The target is a DUF6950 domain-containing protein from Devosia.

Target sequence: MPWPPAIPARVPGWERAFVAVMTEQLALPFGWSPDAHCLGTPALLCVGMTGVDPMHGFKRHSTEAAAWKQLFKLGFSDVEGALQAVFPEISPLLARRGDCGILDQEVEGRPSIATFVIMGSQAVGRSPRGPVYVPVGALRRCFAIGAP

Starting minibinder: SQAELISQLTDLALGVMDSGRADEEARSLSNEIHALLAEIKADGSARRKRKVAKAIRRLTPLVARMH

Predicted complex (target, then binder):
Amino acid sequence: MPWPPAIPARVPGWERAFVAVMTEQLALPFGWSPDAHCLGTPALLCVGMTGVDPMHGFKRHSTEAAAWKQLFKLGFSDVEGALQAVFPEISPLLARRGDCGILDQEVEGRPSIATFVIMGSQAVGRSPRGPVYVPVGALRRCFAIGAP
Amino acid sequence: SQAELISQLTDLALGVMDSGRADEEARSLSNEIHALLAEIKADGSARRKRKVAKAIRRLTPLVARMH
Repeated sequence: MPWPPAIPARVPGWERAFVAVMTEQLALPFGWSPDAHCLGTPALLCVGMTGVDPMHGFKRHSTEAAAWKQLFKLGFSDVEGALQAVFPEISPLLARRGDCGILDQEVEGRPSIATFVIMGSQAVGRSPRGPVYVPVGALRRCFAIGAP
Repeated sequence: SQAELISQLTDLALGVMDSGRADEEARSLSNEIHALLAEIKADGSARRKRKVAKAIRRLTPLVARMH
């Protein structure tokens, strides 16, 4: 099956699935997890809100480096490119609860791309010091999870 | 029941989000509600259910006042 799969519209009750996914994700220690592969929390939201796993068909790995090696072979070098391949980009002005976005940050002196989940007027990202909240308008790019 | 408590906590979490507030109070309420959701999902004992039900009674007016 070609990647990425077509992502359908969100199912009825998607907001409850959204809360369930975010509850589990916010409870985890900071770090990469194999369940989301390289897309992170947006992949898990996609499963919960639409029923489709955008990483279905990928081999699951126990380390982030091994998971990214798989995507490097497909031509993707970071989470920004992977998100763009899977989810339609939308203006931050149109993004809504359940969508995601990215922001450039610095981790241990190095540039990094942080993934944020849109809650409403604010978006949340994870950090070593706990959740970080920013206005949606502060996100550099936003991506819609679920077809219109 | 455990399912009813999960539903009530989910409604509270959505209520905080619907307020549009970004201040420390909204952040603190959101964090507490999600922590309670994680707790009740992991442990549905009678003791846990009573603790969560008590928390919901306290949190409900706090979330309502955010609007």

All structures and effects described here come from a structure prediction model rather than measurement, and real binding may differ.

## Step 1: Position 30

Q: What happens when the binder's second helix takes a swap of S to R at position 30?

A: The swap is computed to be unfavorable. The serine only grazes the target's Y133. Arginine reaches the target's M119 as well, but touches both lightly. It probably brings a long, charged side chain to the interface without finding a partner for the charge. The starting design remains the parent, the design on which the next swap is made.

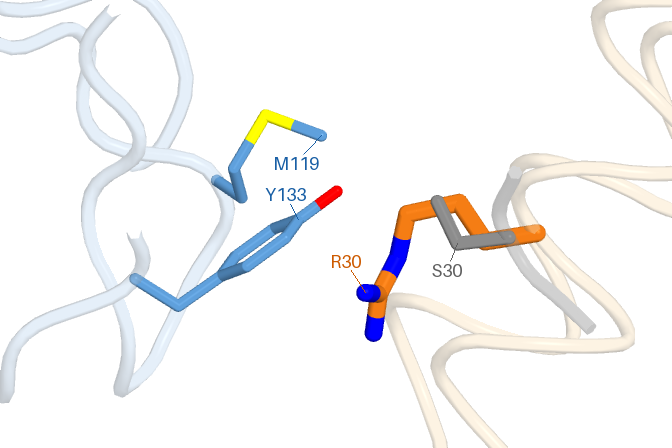
S to R at binder position 30 near target M119 and Y133, with the old side chain in gray, the new one in orange and target residues in blue. These views use one predicted model apiece and draw its polar contacts as dashes; the text counts only contacts that most of the models share.

## Step 2: Position 37

Q: How does L to M at position 37, further along that helix, compare?

A: It is inferior by the score, so leucine stays. L37 rests against the target's T23. Methionine keeps that contact and extends to the target's V19, but the binder's A13 loses its own contact with V19. The flexible methionine may simply rearrange a patch that is already well fitted.

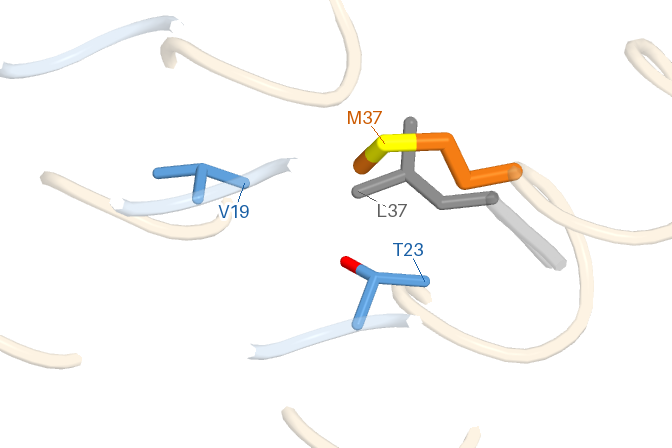
L to M at binder position 37, with target V19 and T23.

## Step 3: Position 20

Q: In the loop between the binder's first two helices, what does G to L at position 20 do?

A: This swap is expected to enhance affinity. Glycine offers only a backbone hydrogen bond to the target's S121. Leucine preserves that bond and lays its side chain against the target's G120. Because a glycine on the target leaves the backbone exposed, the gain plausibly comes from covering that surface. The L20 variant becomes the parent.

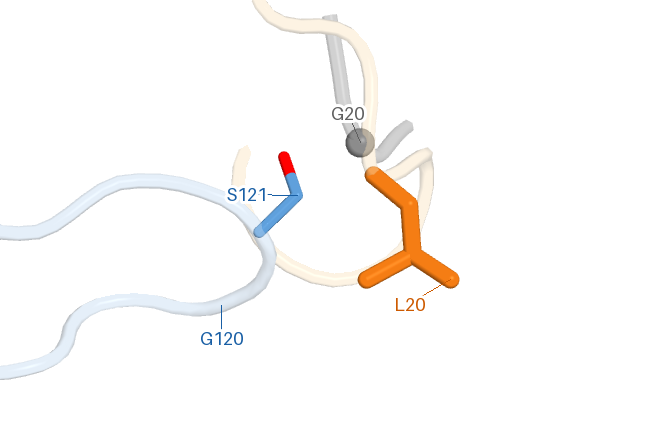
G to L at binder position 20, with target G120 and S121.

## Step 4: Position 14

Q: What follows from L to N at position 14, in the first helix?

A: Affinity is expected to fall sharply, and the swap is dropped. In the parent, L14 nestles against the target's E15, V19 and R97. With asparagine, the model cannot place the binder reliably. Although E15 and R97 end in charges, their stems are hydrocarbon, and together with V19 they likely suit leucine much better than a polar amide.

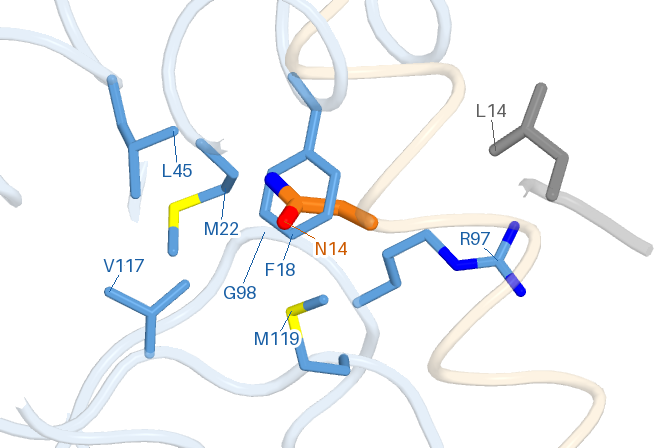
L to N at binder position 14, overlaid on the parent's pose, with target residues including F18, M22, R97 and M119.

## Step 5: Position 37

Q: What about an aromatic ring, with L to F at position 37?

A: The result is computed to be strongly unfavorable. Leucine's contact with the target's T23 gives way to a complex too uncertain to interpret. A rigid ring may be hard to accommodate against the target's helix at this point. The parent keeps L37.

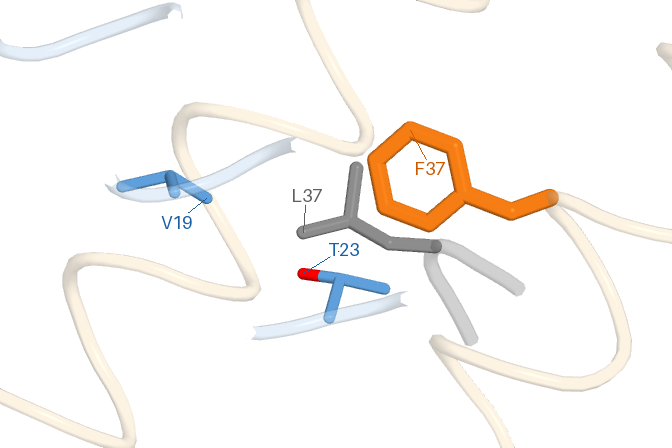
L to F at binder position 37, with target V19 and T23.

## Step 6: Position 37

Q: And L to W at position 37?

A: Tryptophan is also far inferior by the score, and is not kept. Again there is no dependable binding arrangement to examine. Methionine, phenylalanine and tryptophan are all hydrophobic, yet all trail leucine, which suggests that the space beside the target's T23 rewards a compact, branched shape.

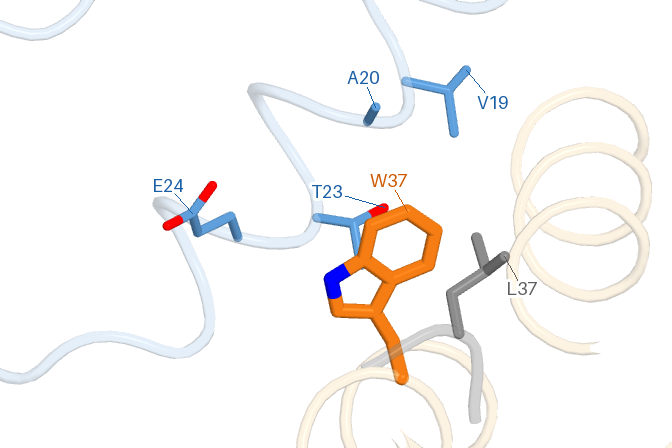
L to W at binder position 37, with target V19, A20, T23 and E24.

## Step 7: Position 22

Q: Back in the loop, how does A to R at position 22 fare?

A: A large loss of affinity is expected, so alanine stays. A22 sits against the target's Q122, whereas the arginine variant has no trustworthy docked position. Arginine's length or positive charge could be at fault, but the contacts cannot tell us which.

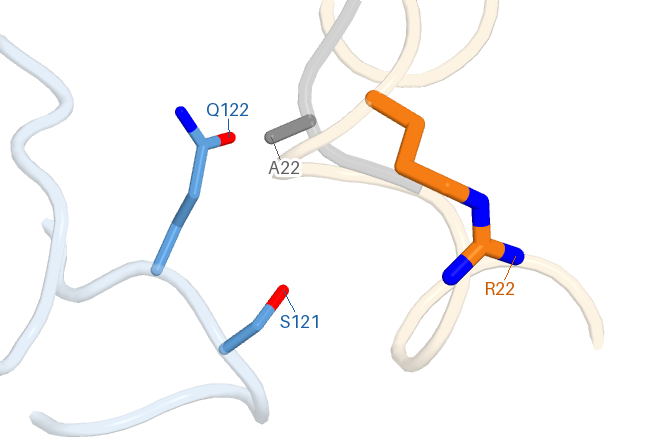
A to R at binder position 22, with target S121 and Q122.

## Step 8: Position 27

Q: What is the effect of R to L at position 27, early in the second helix?

A: The swap is expected to reduce affinity. In the parent, R27 hydrogen bonds to the target's Q122 and leans on its Y133. Leucine still meets the tyrosine, but its side chain cannot form a hydrogen bond. The missing link to Q122 is the likely cost, and the parent is unchanged.

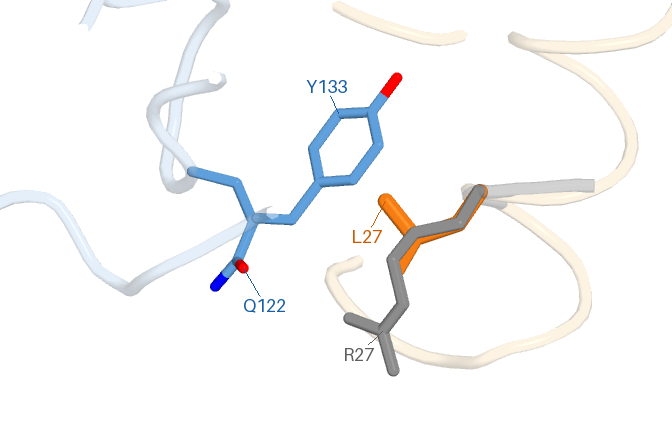
R to L at binder position 27, with target Q122 and Y133.

## Step 9: Position 10

Q: How does the first helix respond to T to S at position 10?

A: The swap is computed to be highly unfavorable and is set aside. T10 lies against the target's R16 and V19, and with serine the predicted complex becomes unreliable. Serine keeps threonine's hydroxyl but lacks its methyl group, so that small piece of nonpolar surface appears to matter to the fit.

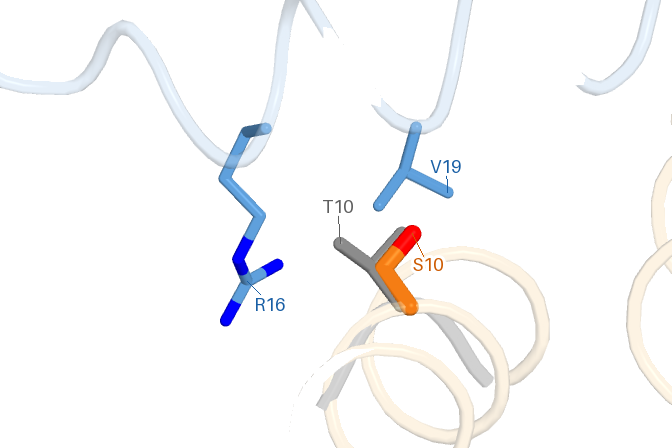
T to S at binder position 10, with target R16 and V19.

## Step 10: Position 27

Q: Where does R to Q at position 27 leave the design?

A: Glutamine is superior by the score, and this variant is the new parent. Like arginine, it hydrogen bonds to the target's Q122 and contacts Y133, but it also fits snugly against Q122. Nearby, the binder's N31 gains a contact with the target's P131. Taken with step 8, this suggests that position 27 benefits from a hydrogen-bonding group and needs no positive charge.

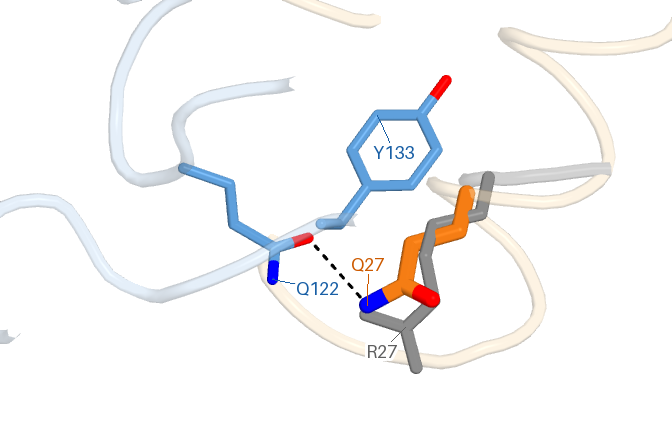
R to Q at binder position 27, with target Q122 and Y133.

## Step 11: Position 14

Q: What does the model make of L to G at position 14?

A: It is expected to reduce affinity greatly, and L14 is retained. Glycine removes the side chain that meets the target's E15, V19 and R97, and no credible binding mode emerges. Glycine can also loosen a helix, but asparagine's similar result points to a need for nonpolar bulk here.

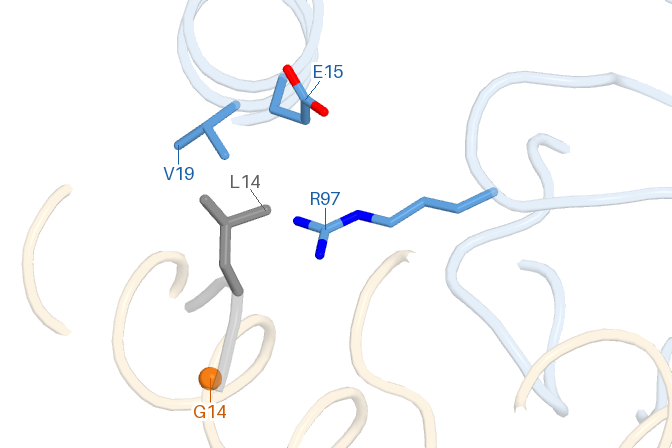
L to G at binder position 14, with target E15, V19 and R97.

## Step 12: Position 13

Q: One residue earlier, what comes of A to G at position 13?

A: This variant is far inferior by the score, so alanine remains. The methyl group of A13 touches the target's V19, and without it the binder's placement is uncertain. The cause could be the lost contact, a less stable first helix, or both.

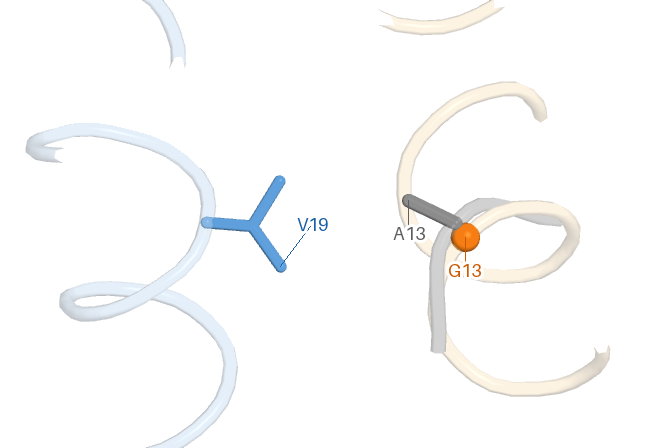
A to G at binder position 13, overlaid on the parent's pose, with target V19.

## Step 13: Position 31

Q: In the second helix, how does N to L at position 31 turn out?

A: The swap is computed to be about neutral, and the parent keeps asparagine. N31 contacts the target's P131 and Y133 and hydrogen bonds to the tyrosine. Leucine touches the same residues without the bond, while the binder's H34 picks up a contact with the target's V19. Nonpolar contact may be making up for the lost bond, in contrast to position 27.

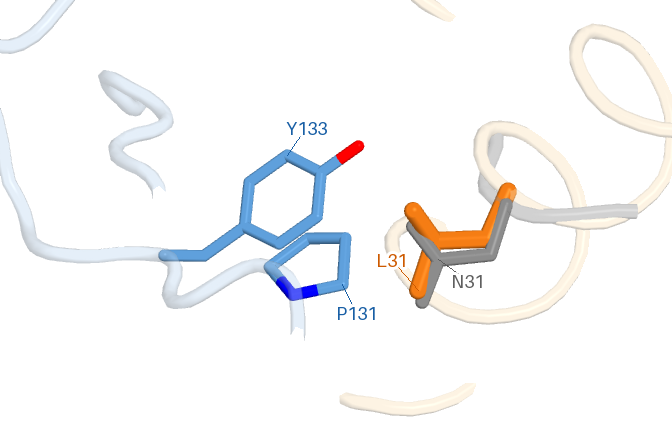
N to L at binder position 31, with target P131 and Y133.

## Step 14: Position 7

Q: What happens with S to Y at position 7, near the start of the first helix?

A: Tyrosine is computed to be very unfavorable and is not carried forward. S7 hydrogen bonds to the target's R16 through both side-chain and backbone interactions. The variant cannot be docked with any certainty. Tyrosine also has a hydroxyl, but holds it at the far end of a ring, probably too far out to reproduce serine's close approach.

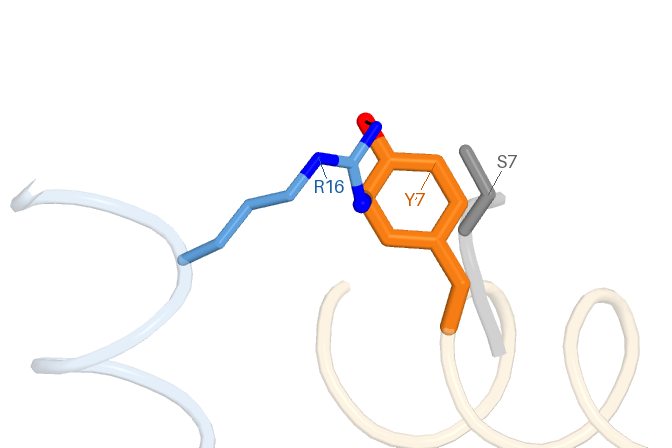
S to Y at binder position 7, with target R16.

## Step 15: Position 38

Q: How does A to E at position 38, in the second helix, affect the design?

A: Expected affinity drops steeply, so A38 stays. Alanine only brushes the target's T23 and A27, and with glutamate the model settles on no reliable complex. Such light contacts do not explain so large an effect, though crowding or repulsion from the target's nearby E24 is possible.

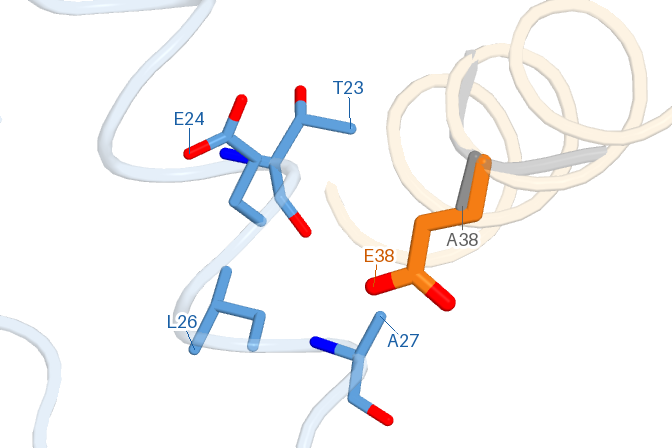
A to E at binder position 38, overlaid on the parent's pose, with target T23, E24, L26 and A27.

## Step 16: Position 34

Q: What does exchanging one ring for another do, with H to F at position 34?

A: The swap is computed to be favorable, giving a new parent. Histidine hydrogen bonds to the target's T23 and touches L26. Phenylalanine gives up that bond but settles among the target's V19, M22, T23, L26 and M119. This largely hydrophobic patch probably suits a nonpolar ring better. Elsewhere, the binder's M17 gains a backbone hydrogen bond to the target's R97, while L20 loses its bond to the target's S121.

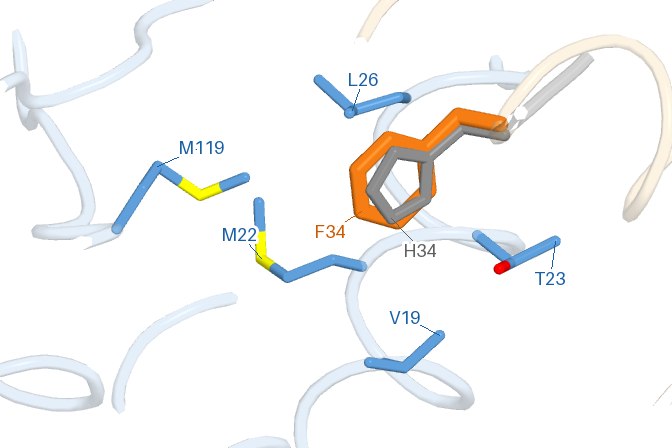
H to F at binder position 34, with target V19, M22, T23, L26 and M119.

## Step 17: Position 22

Q: How does the loop take A to D at position 22?

A: The variant is roughly level with the parent by the score, and alanine is kept. Aspartate has only a glancing contact with the target's Q122, where alanine sits closer. The binder's L20 regains its backbone bond to the target's S121 and meets Q122 and Y133. However, the binder's M17 loses its bond to the target's R97, and S30 loses its contact with Y133. These shifts seem to cancel, so the position tolerates a short acidic residue even though arginine fares poorly.

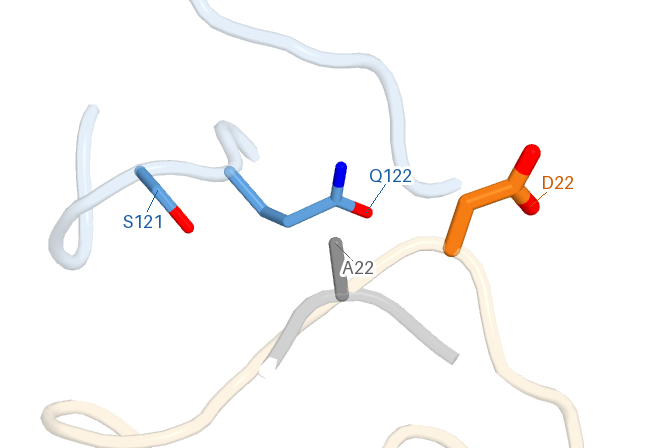
A to D at binder position 22, with target S121 and Q122.

## Step 18: Position 41

Q: What does reversing a charge do, with K to E at position 41 in the second helix?

A: No clear change in affinity is expected, and the parent stands. Lysine skims the target's A20, T23 and E24, while glutamate skims only T23. Neither forms a salt bridge, which may be why charge matters so little at this edge of the interface.

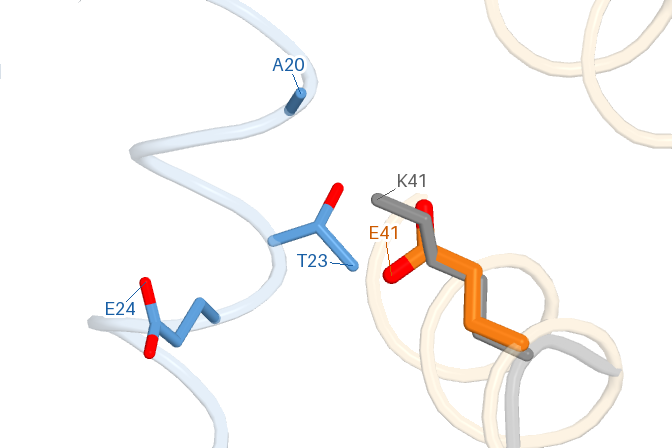
K to E at binder position 41, with target A20, T23 and E24.

## The final design

The best design carries G to L at position 20, R to Q at position 27 and H to F at position 34. It is far superior to the start by the score, and its interface is predicted with confidence.

Final sequence: SQAELISQLTDLALGVMDSLRADEEAQSLSNEIFALLAEIKADGSARRKRKVAKAIRRLTPLVARMH

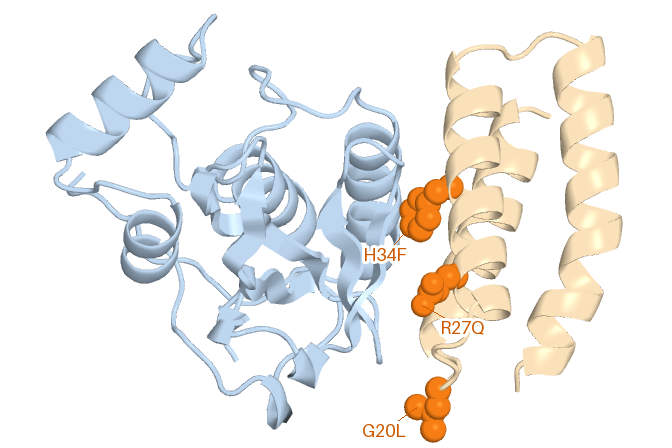
The final complex, with the target in pale blue, the binder in pale orange and the side chains that differ from the start as orange spheres.

## What this target wants

The predictions favor a closely fitted, nonpolar center around the target's V19, M22, T23 and M119. The binder supplies leucine at 14, methionine at 17, phenylalanine at 34 and leucine at 37, with threonine preferred over serine at 10 and alanine over glycine at 13.

Polar contacts frame that center in the model. The binder's S7 and D11 engage the target's R16, and D18 forms a salt bridge with R97, although it also lies near the like-charged E15. At position 27, glutamine is favored for bonding to the target's Q122 while touching Y133. Leucine is preferred over glycine at 20, though its contacts vary between designs. Positions 31 and 41 appear more forgiving.

The predictions argue against asparagine or glycine at 14, methionine or aromatic rings at 37, leucine at 27, tyrosine at 7, arginine at 22 or 30, and glutamate at 38. They reward a nonpolar ring at 34, where a hydrophobic patch receives it, and otherwise mostly favor keeping the small, close-fitting side chains.